The target is ADP-ribose pyrophosphatase from Eubacteriales.

Target sequence: MIFEEKKIASERIYEGAILNVRRDEVTAVKGHAYREIIEHNGAVAMIAIKDDGNVIMVSQYRYACGRAVLEIPAGKIDKGETDPAQVAARELREETGYTAGNIKYLGKINPSVAYSEEVIYIYAMTDLTPGEQDLDDDEALDVVEYPFGEIYEMAAQGKLIDAKTVAGLLMAKEQLRDILLP

Starting minibinder sequence: DEFDRLLAEYGLAGKHTPEGTRIFRIAFGIVKRHYAEQGNTNPKDAFEMAYKRFQVWQAREAAQ

Folding the sequences together gives this model.
Amino acid sequence: MIFEEKKIASERIYEGAILNVRRDEVTAVKGHAYREIIEHNGAVAMIAIKDDGNVIMVSQYRYACGRAVLEIPAGKIDKGETDPAQVAARELREETGYTAGNIKYLGKINPSVAYSEEVIYIYAMTDLTPGEQDLDDDEALDVVEYPFGEIYEMAAQGKLIDAKTVAGLLMAKEQLRDILLP
Amino acid sequence: DEFDRLLAEYGLAGKHTPEGTRIFRIAFGIVKRHYAEQGNTNPKDAFEMAYKRFQVWQAREAAQ
Repeated sequence: MIFEEKKIASERIYEGAILNVRRDEVTAVKGHAYREIIEHNGAVAMIAIKDDGNVIMVSQYRYACGRAVLEIPAGKIDKGETDPAQVAARELREETGYTAGNIKYLGKINPSVAYSEEVIYIYAMTDLTPGEQDLDDDEALDVVEYPFGEIYEMAAQGKLIDAKTVAGLLMAKEQLRDILLP
Repeated sequence: DEFDRLLAEYGLAGKHTPEGTRIFRIAFGIVKRHYAEQGNTNPKDAFEMAYKRFQVWQAREAAQ
């Protein structure tokens, strides 16, 4: 049986550069409970597919993971940005140099439903034109390409650790299942 | 480009939506690479196979 929890009180615990944390007291199935919530404005992620079927990937060091991680391009949605598709176009160009002539919404995920409000909107990006990157001063990443089938199989075999990457490849695979080769 | 030239040669220019044309173009790229890896560099062979695969996709889209 599902029990809807209602906010009783809320306290801001942390205000950071990219996330905030609040603690809510809520009604629960037995009395009250506390819920620690990460507030985040959300993000976009992009499955960018070239005409030859290669997917544009990025590899960058993720301090929280202590290693380089292979991912699809992605970026945060800043306050005041109301059109995730335009954010996706801008972030793709900034990180990889590619401009997409076509943008298609694939779906969304919440990578950590138990404690985070973050939603990641996932887009297929096609009709790609190469250009110049525009990375922030504190960003370093490599742009690499994989045939779609290869990177999809890596995800299916558990070799990729990034949630939005695995989800995005799954969504794109469904859209393209009739034209992909084994 | 090569895809656009083949599209015109086969009388298919303007016959599909922009989305359909993009899917067909991607199919062509995938099949072309696959065929080349097997020693077949004839783009017409890849184009014709890609069109067949695209038609399956197109039929599935129409059924939804």

Every structure and outcome here is predicted by computation rather than measured in an experiment.

## Round 1: R22S

Problem: What happens when R22, in the binder's second helix, shrinks to serine?

Solution: R22S sends computed binding sharply up, and this variant becomes the reference, the best design so far, on which the next mutation is made and judged. Arginine lies against and hydrogen-bonds to target N102, whereas serine bonds to target T126. Binder E19 now meets N102, binder E61 forms a salt bridge with target K104, and binder W57 trades target D178 for I179. The smaller side chain may let its neighbours settle more favorably.

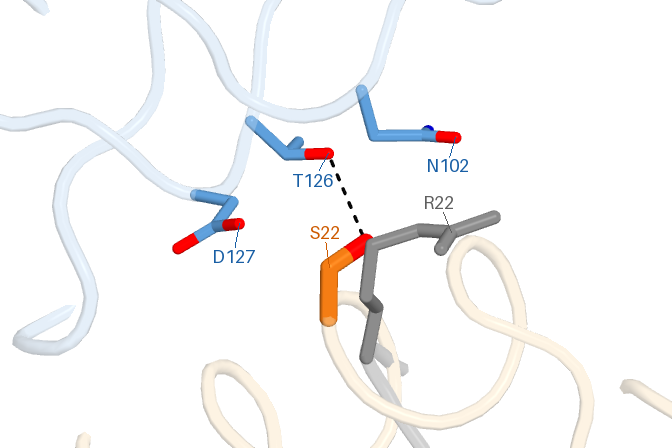
R22S is shown near target N102, T126 and D127, with the old side chain gray, the new one orange and target residues blue. The close-ups each come from a single predicted structure, whose polar contacts are dashed; only those that persist from model to model count as bonds in the text.

## Round 2: W57Y

Problem: How does tyrosine compare with W57 in the binder's third helix?

Solution: With W57Y, computed binding holds about level, and tryptophan stays. The hydrogen bond to the backbone of target Q175 disappears, but either ring rests on target L176 and I179. Covering this nonpolar patch seems to matter more than that bond.

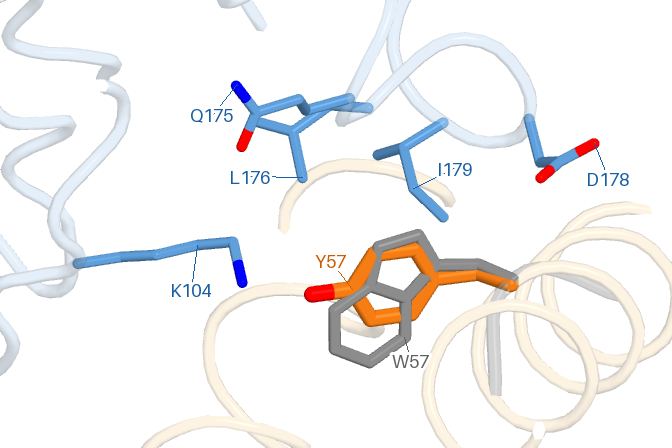
W57Y is shown with target K104, Q175, L176, D178 and I179.

## Round 3: I30V

Problem: Does trimming a carbon from I30, in the binder's second helix, matter?

Solution: I30V makes the modelled interaction stronger and joins the reference. Isoleucine touches target G53 and L180; valine keeps L180 and exchanges G53 for P182. The shorter branch, still hydrophobic, may fit better against the end of the target chain.

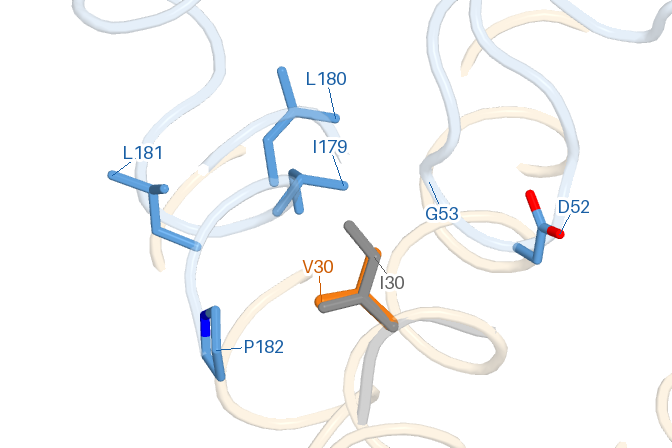
I30V appears among target residues including G53, L180 and P182.

## Round 4: R33Y

Problem: What follows if binder R33, a turn further along, becomes tyrosine?

Solution: R33Y is expected to hurt, so arginine remains. Arginine forms a salt bridge with target D52 and hydrogen-bonds to its backbone and to target N54. Tyrosine finds no lasting partner, and binder V30 loses target P182. A neutral ring apparently cannot replace a flexible positive group beside this acidic loop.

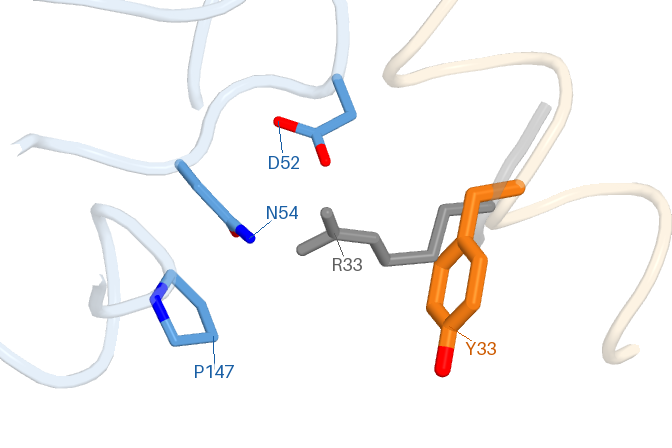
R33Y is drawn with target D52, N54 and P147.

## Round 5: R25Y

Problem: And if tyrosine instead replaces R25 on the same binder helix?

Solution: Computed binding falls steeply with R25Y, which is set aside. Arginine lies along target D51, which tyrosine only grazes. Binder K15 gains salt bridges to target D51 and D127, and binder H16 bonds to D127, but binder E19 loses target N102 and K104, and binder S22 loses target T126. This suggests a shift in the binder's seating that costs more than it returns.

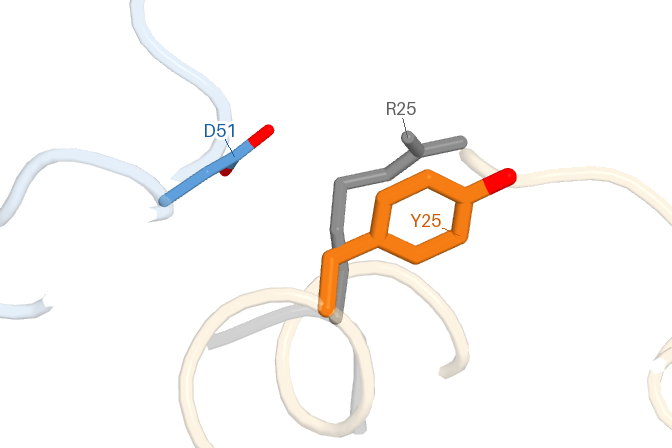
R25Y is shown beside target D51.

## Round 6: I23Q

Problem: How does glutamine fare in place of I23 in the binder's second helix?

Solution: The modelled interaction gets much weaker with I23Q, and the reference stands. Both side chains touch target I179, but binder W57 loses target Q175 and L176, and binder R33 loses its bond to the backbone of target D52. A polar amide probably suits this hydrophobic spot poorly and unsettles the surrounding interface.

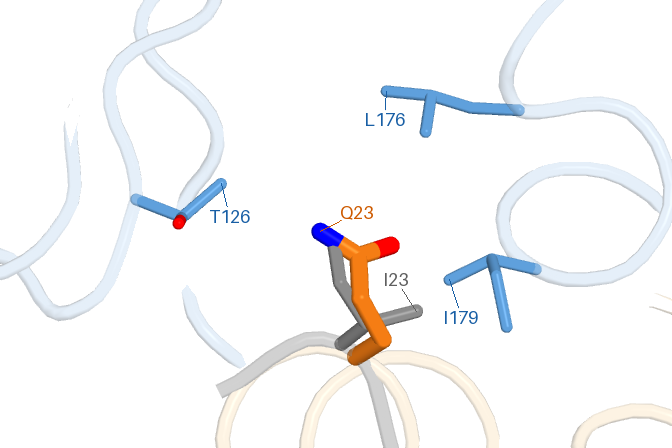
I23Q appears with target T126, L176 and I179.

## Round 7: R53I

Problem: What if R53, in the binder's third helix, becomes isoleucine?

Solution: R53I lowers computed binding and is not kept. Arginine hydrogen-bonds to the backbone of target L181 and touches P182. Isoleucine meets target D178, I179 and P182, but its side chain cannot make that bond. Among other shifts, binder V30 loses target L180 and binder V56 loses target D178. The added packing seems a poor trade for a hold on the backbone.

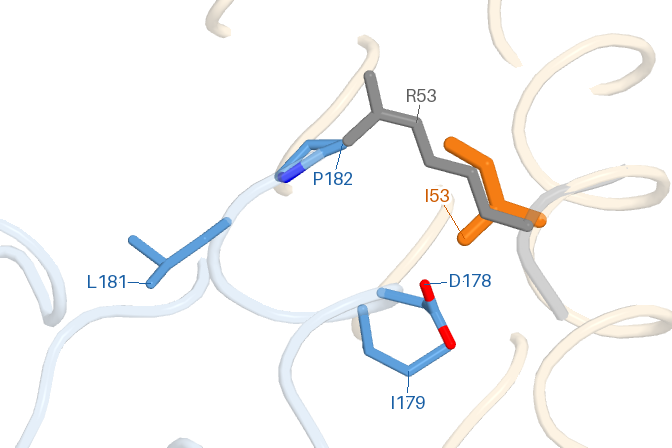
R53I is drawn with target D178, I179, L181 and P182.

## Round 8: E37K

Problem: What does reversing the charge of binder E37 with lysine do?

Solution: E37K leaves the modelled interaction essentially unchanged, so glutamate stays. Neither residue keeps up any contact with the target from this part of the second helix, which probably explains the indifference to charge.

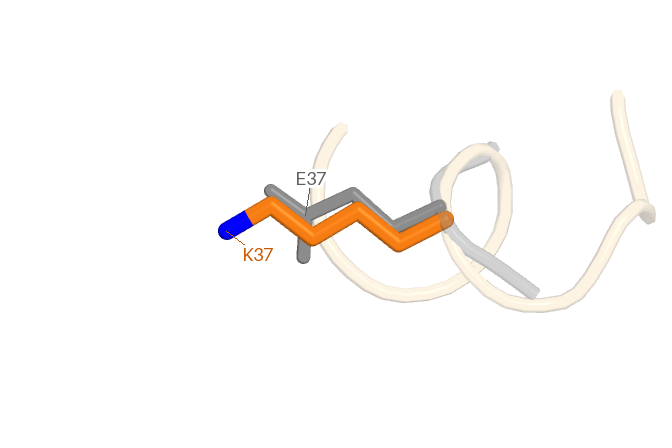
E37K is shown with no target residue near enough to draw.

## Round 9: E19D

Problem: Suppose E19, in the binder's second helix, keeps its charge but shortens to aspartate: what then?

Solution: Computed binding goes down with E19D, and the reference retains glutamate. Aspartate still touches target N102 and adds a hydrogen bond to it, but the salt bridge to target K104 is gone. Glutamate's extra carbon likely supplies the necessary reach.

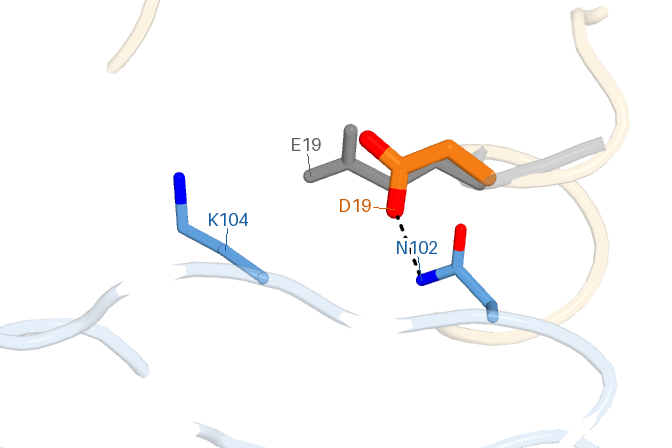
E19D appears beside target N102 and K104.

## Round 10: W57Y

Problem: With V30 now in the binder, how does tyrosine do at position 57?

Solution: W57Y again makes little difference to computed binding and is left out. Tyrosine preserves the contacts with target L176 and I179, and hydrogen-bonds to target K104 instead of the Q175 backbone. Either aromatic ring appears adequate.

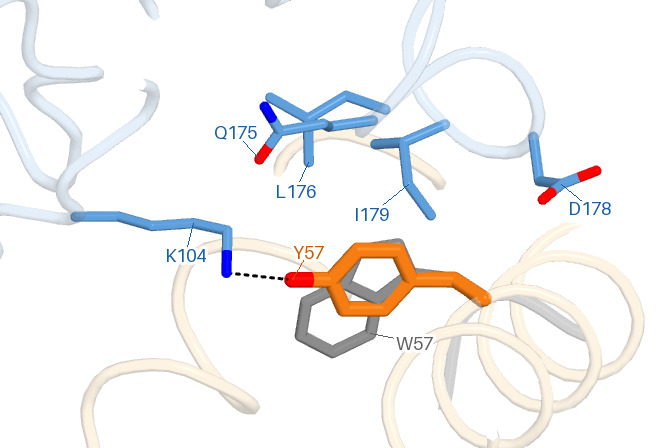
W57Y is drawn among target K104, Q175, L176, D178 and I179.

## Round 11: I23L

Problem: What comes of swapping binder I23 for its isomer, leucine?

Solution: I23L is expected to help, and it enters the reference. Leucine keeps target I179 and also reaches L176. Binder E19 settles against target K104, binder V30 against target L181, and binder R53 hydrogen-bonds to the backbone of target R177. Branching further from the main chain seems to match the target helix better, while keeping the nonpolar character that glutamine lacks.

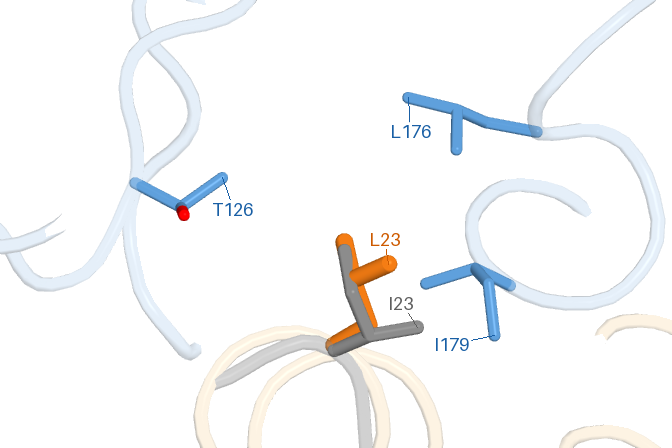
I23L is shown with target T126, L176 and I179.

## Round 12: L23F

Problem: How does a larger hydrophobic residue, phenylalanine, compare with binder L23?

Solution: The modelled interaction is about as strong with L23F, so leucine stays. The ring adds target K104 and T126 to L176 and I179, and binder S22 bonds to the backbone of target D127. However, binder E19 loses its salt bridge to K104, and binder F54 leaves I179. Gains and losses plausibly cancel.

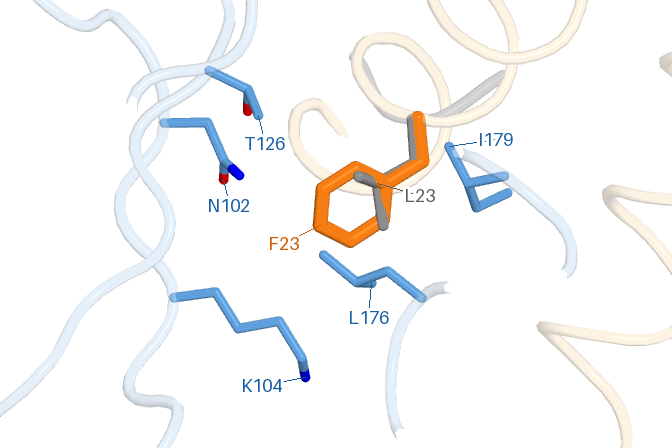
L23F appears with target N102, K104, T126, L176 and I179.

## Round 13: I26S

Problem: What is the effect of serine at I26 in the binder's second helix?

Solution: I26S drives computed binding far down and is dropped. Isoleucine nestles among target I49, D51, T126 and I179, spanning strands, loop and helix. The serine variant cannot be placed reliably on the target, so its contacts are unknown. A small polar group presumably leaves this central site unfilled.

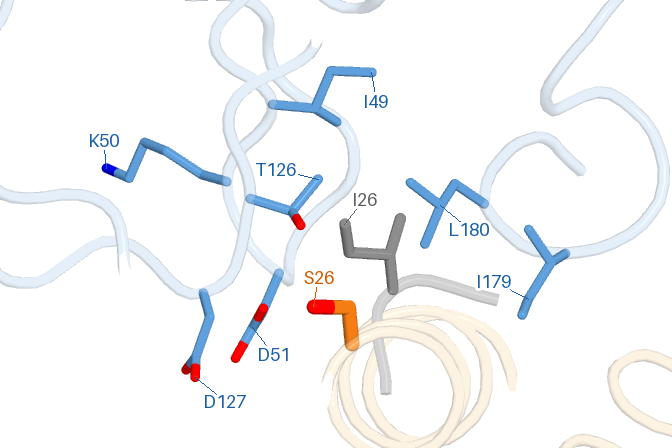
I26S is drawn with target residues including I49, D51, T126 and I179.

## Round 14: G29R

Problem: What happens when G29, on the same binder helix, becomes arginine?

Solution: G29R weakens the modelled interaction, and glycine remains. Arginine leans on target D51 and D52, which glycine hardly reaches. Binder R25 gains a salt bridge to D51, but binder E19 loses target K104, and binder S22 switches from target T126 to the D127 backbone. The charge looks complementary, yet the bulk may push the helix away from other partners.

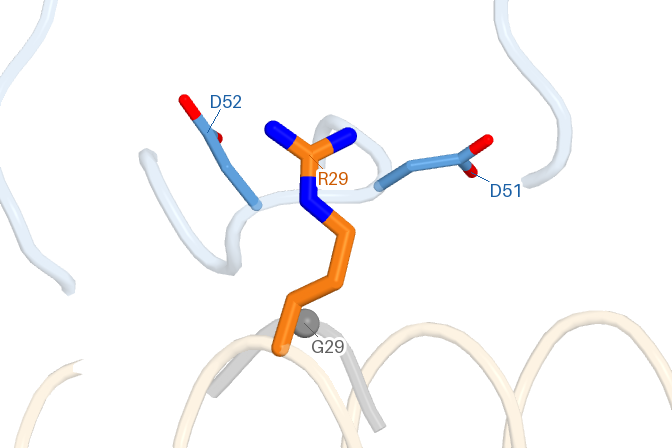
G29R is shown beside target D51 and D52.

## Round 15: P18Q

Problem: Does replacing P18, early in the binder's second helix, with glutamine change anything?

Solution: Computed binding stays much the same with P18Q, and the reference keeps proline. Proline just brushes target N102, while glutamine hydrogen-bonds to the backbone of target G101. Such a peripheral bond may be worth little more than a bond to water.

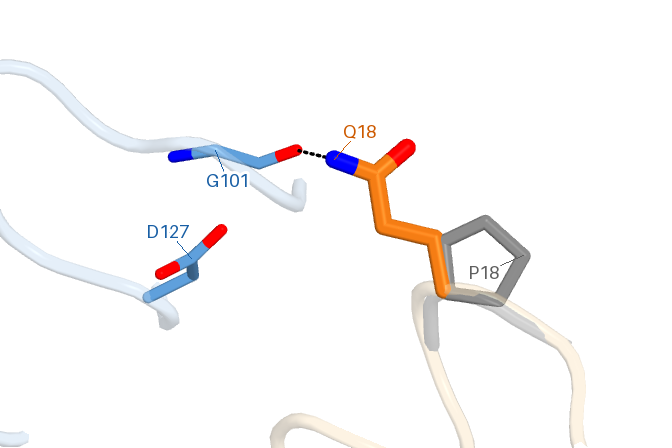
P18Q appears with target G101 and D127.

## What the target wants

The best design overall carries R22S, I30V and I23L, and its predicted binding is far stronger than that of the starting design.

Final sequence: DEFDRLLAEYGLAGKHTPEGTSLFRIAFGVVKRHYAEQGNTNPKDAFEMAYKRFQVWQAREAAQ

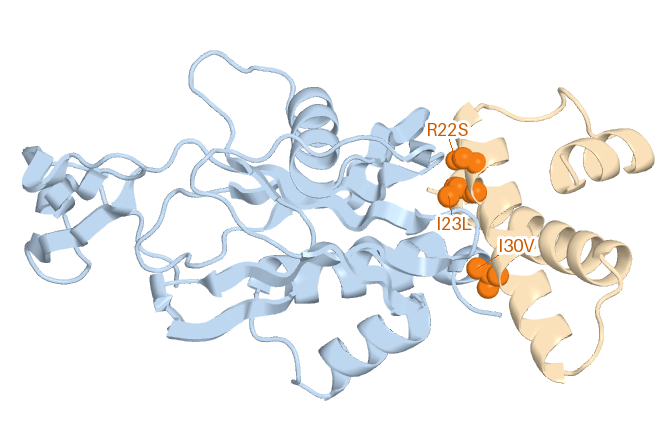
The final complex has the target in pale blue, the binder in pale orange, and binder S22, L23 and V30 as orange spheres.

The predictions favor a hydrophobic centre facing target I49, L176, I179 and the end of the target chain. On the binder, this means isoleucine at 26, leucine or phenylalanine at 23, a compact valine at 30, and tryptophan or tyrosine at 57.

Around that centre, they favor polar side chains of suitable length: a small S22 for target T126, E19 to reach target K104, R25 and R33 along the target's acidic D51 and D52, and R53 to hydrogen-bond to the target backbone. Binder positions 18 and 37 tolerate the mutations tried.

Changes to the binder that are expected to hurt include polar residues at 23 or 26, tyrosine at 25 or 33, isoleucine at 53, a shorter acid at 19, and arginine at 22 or 29. A new contact has to be weighed against those it displaces.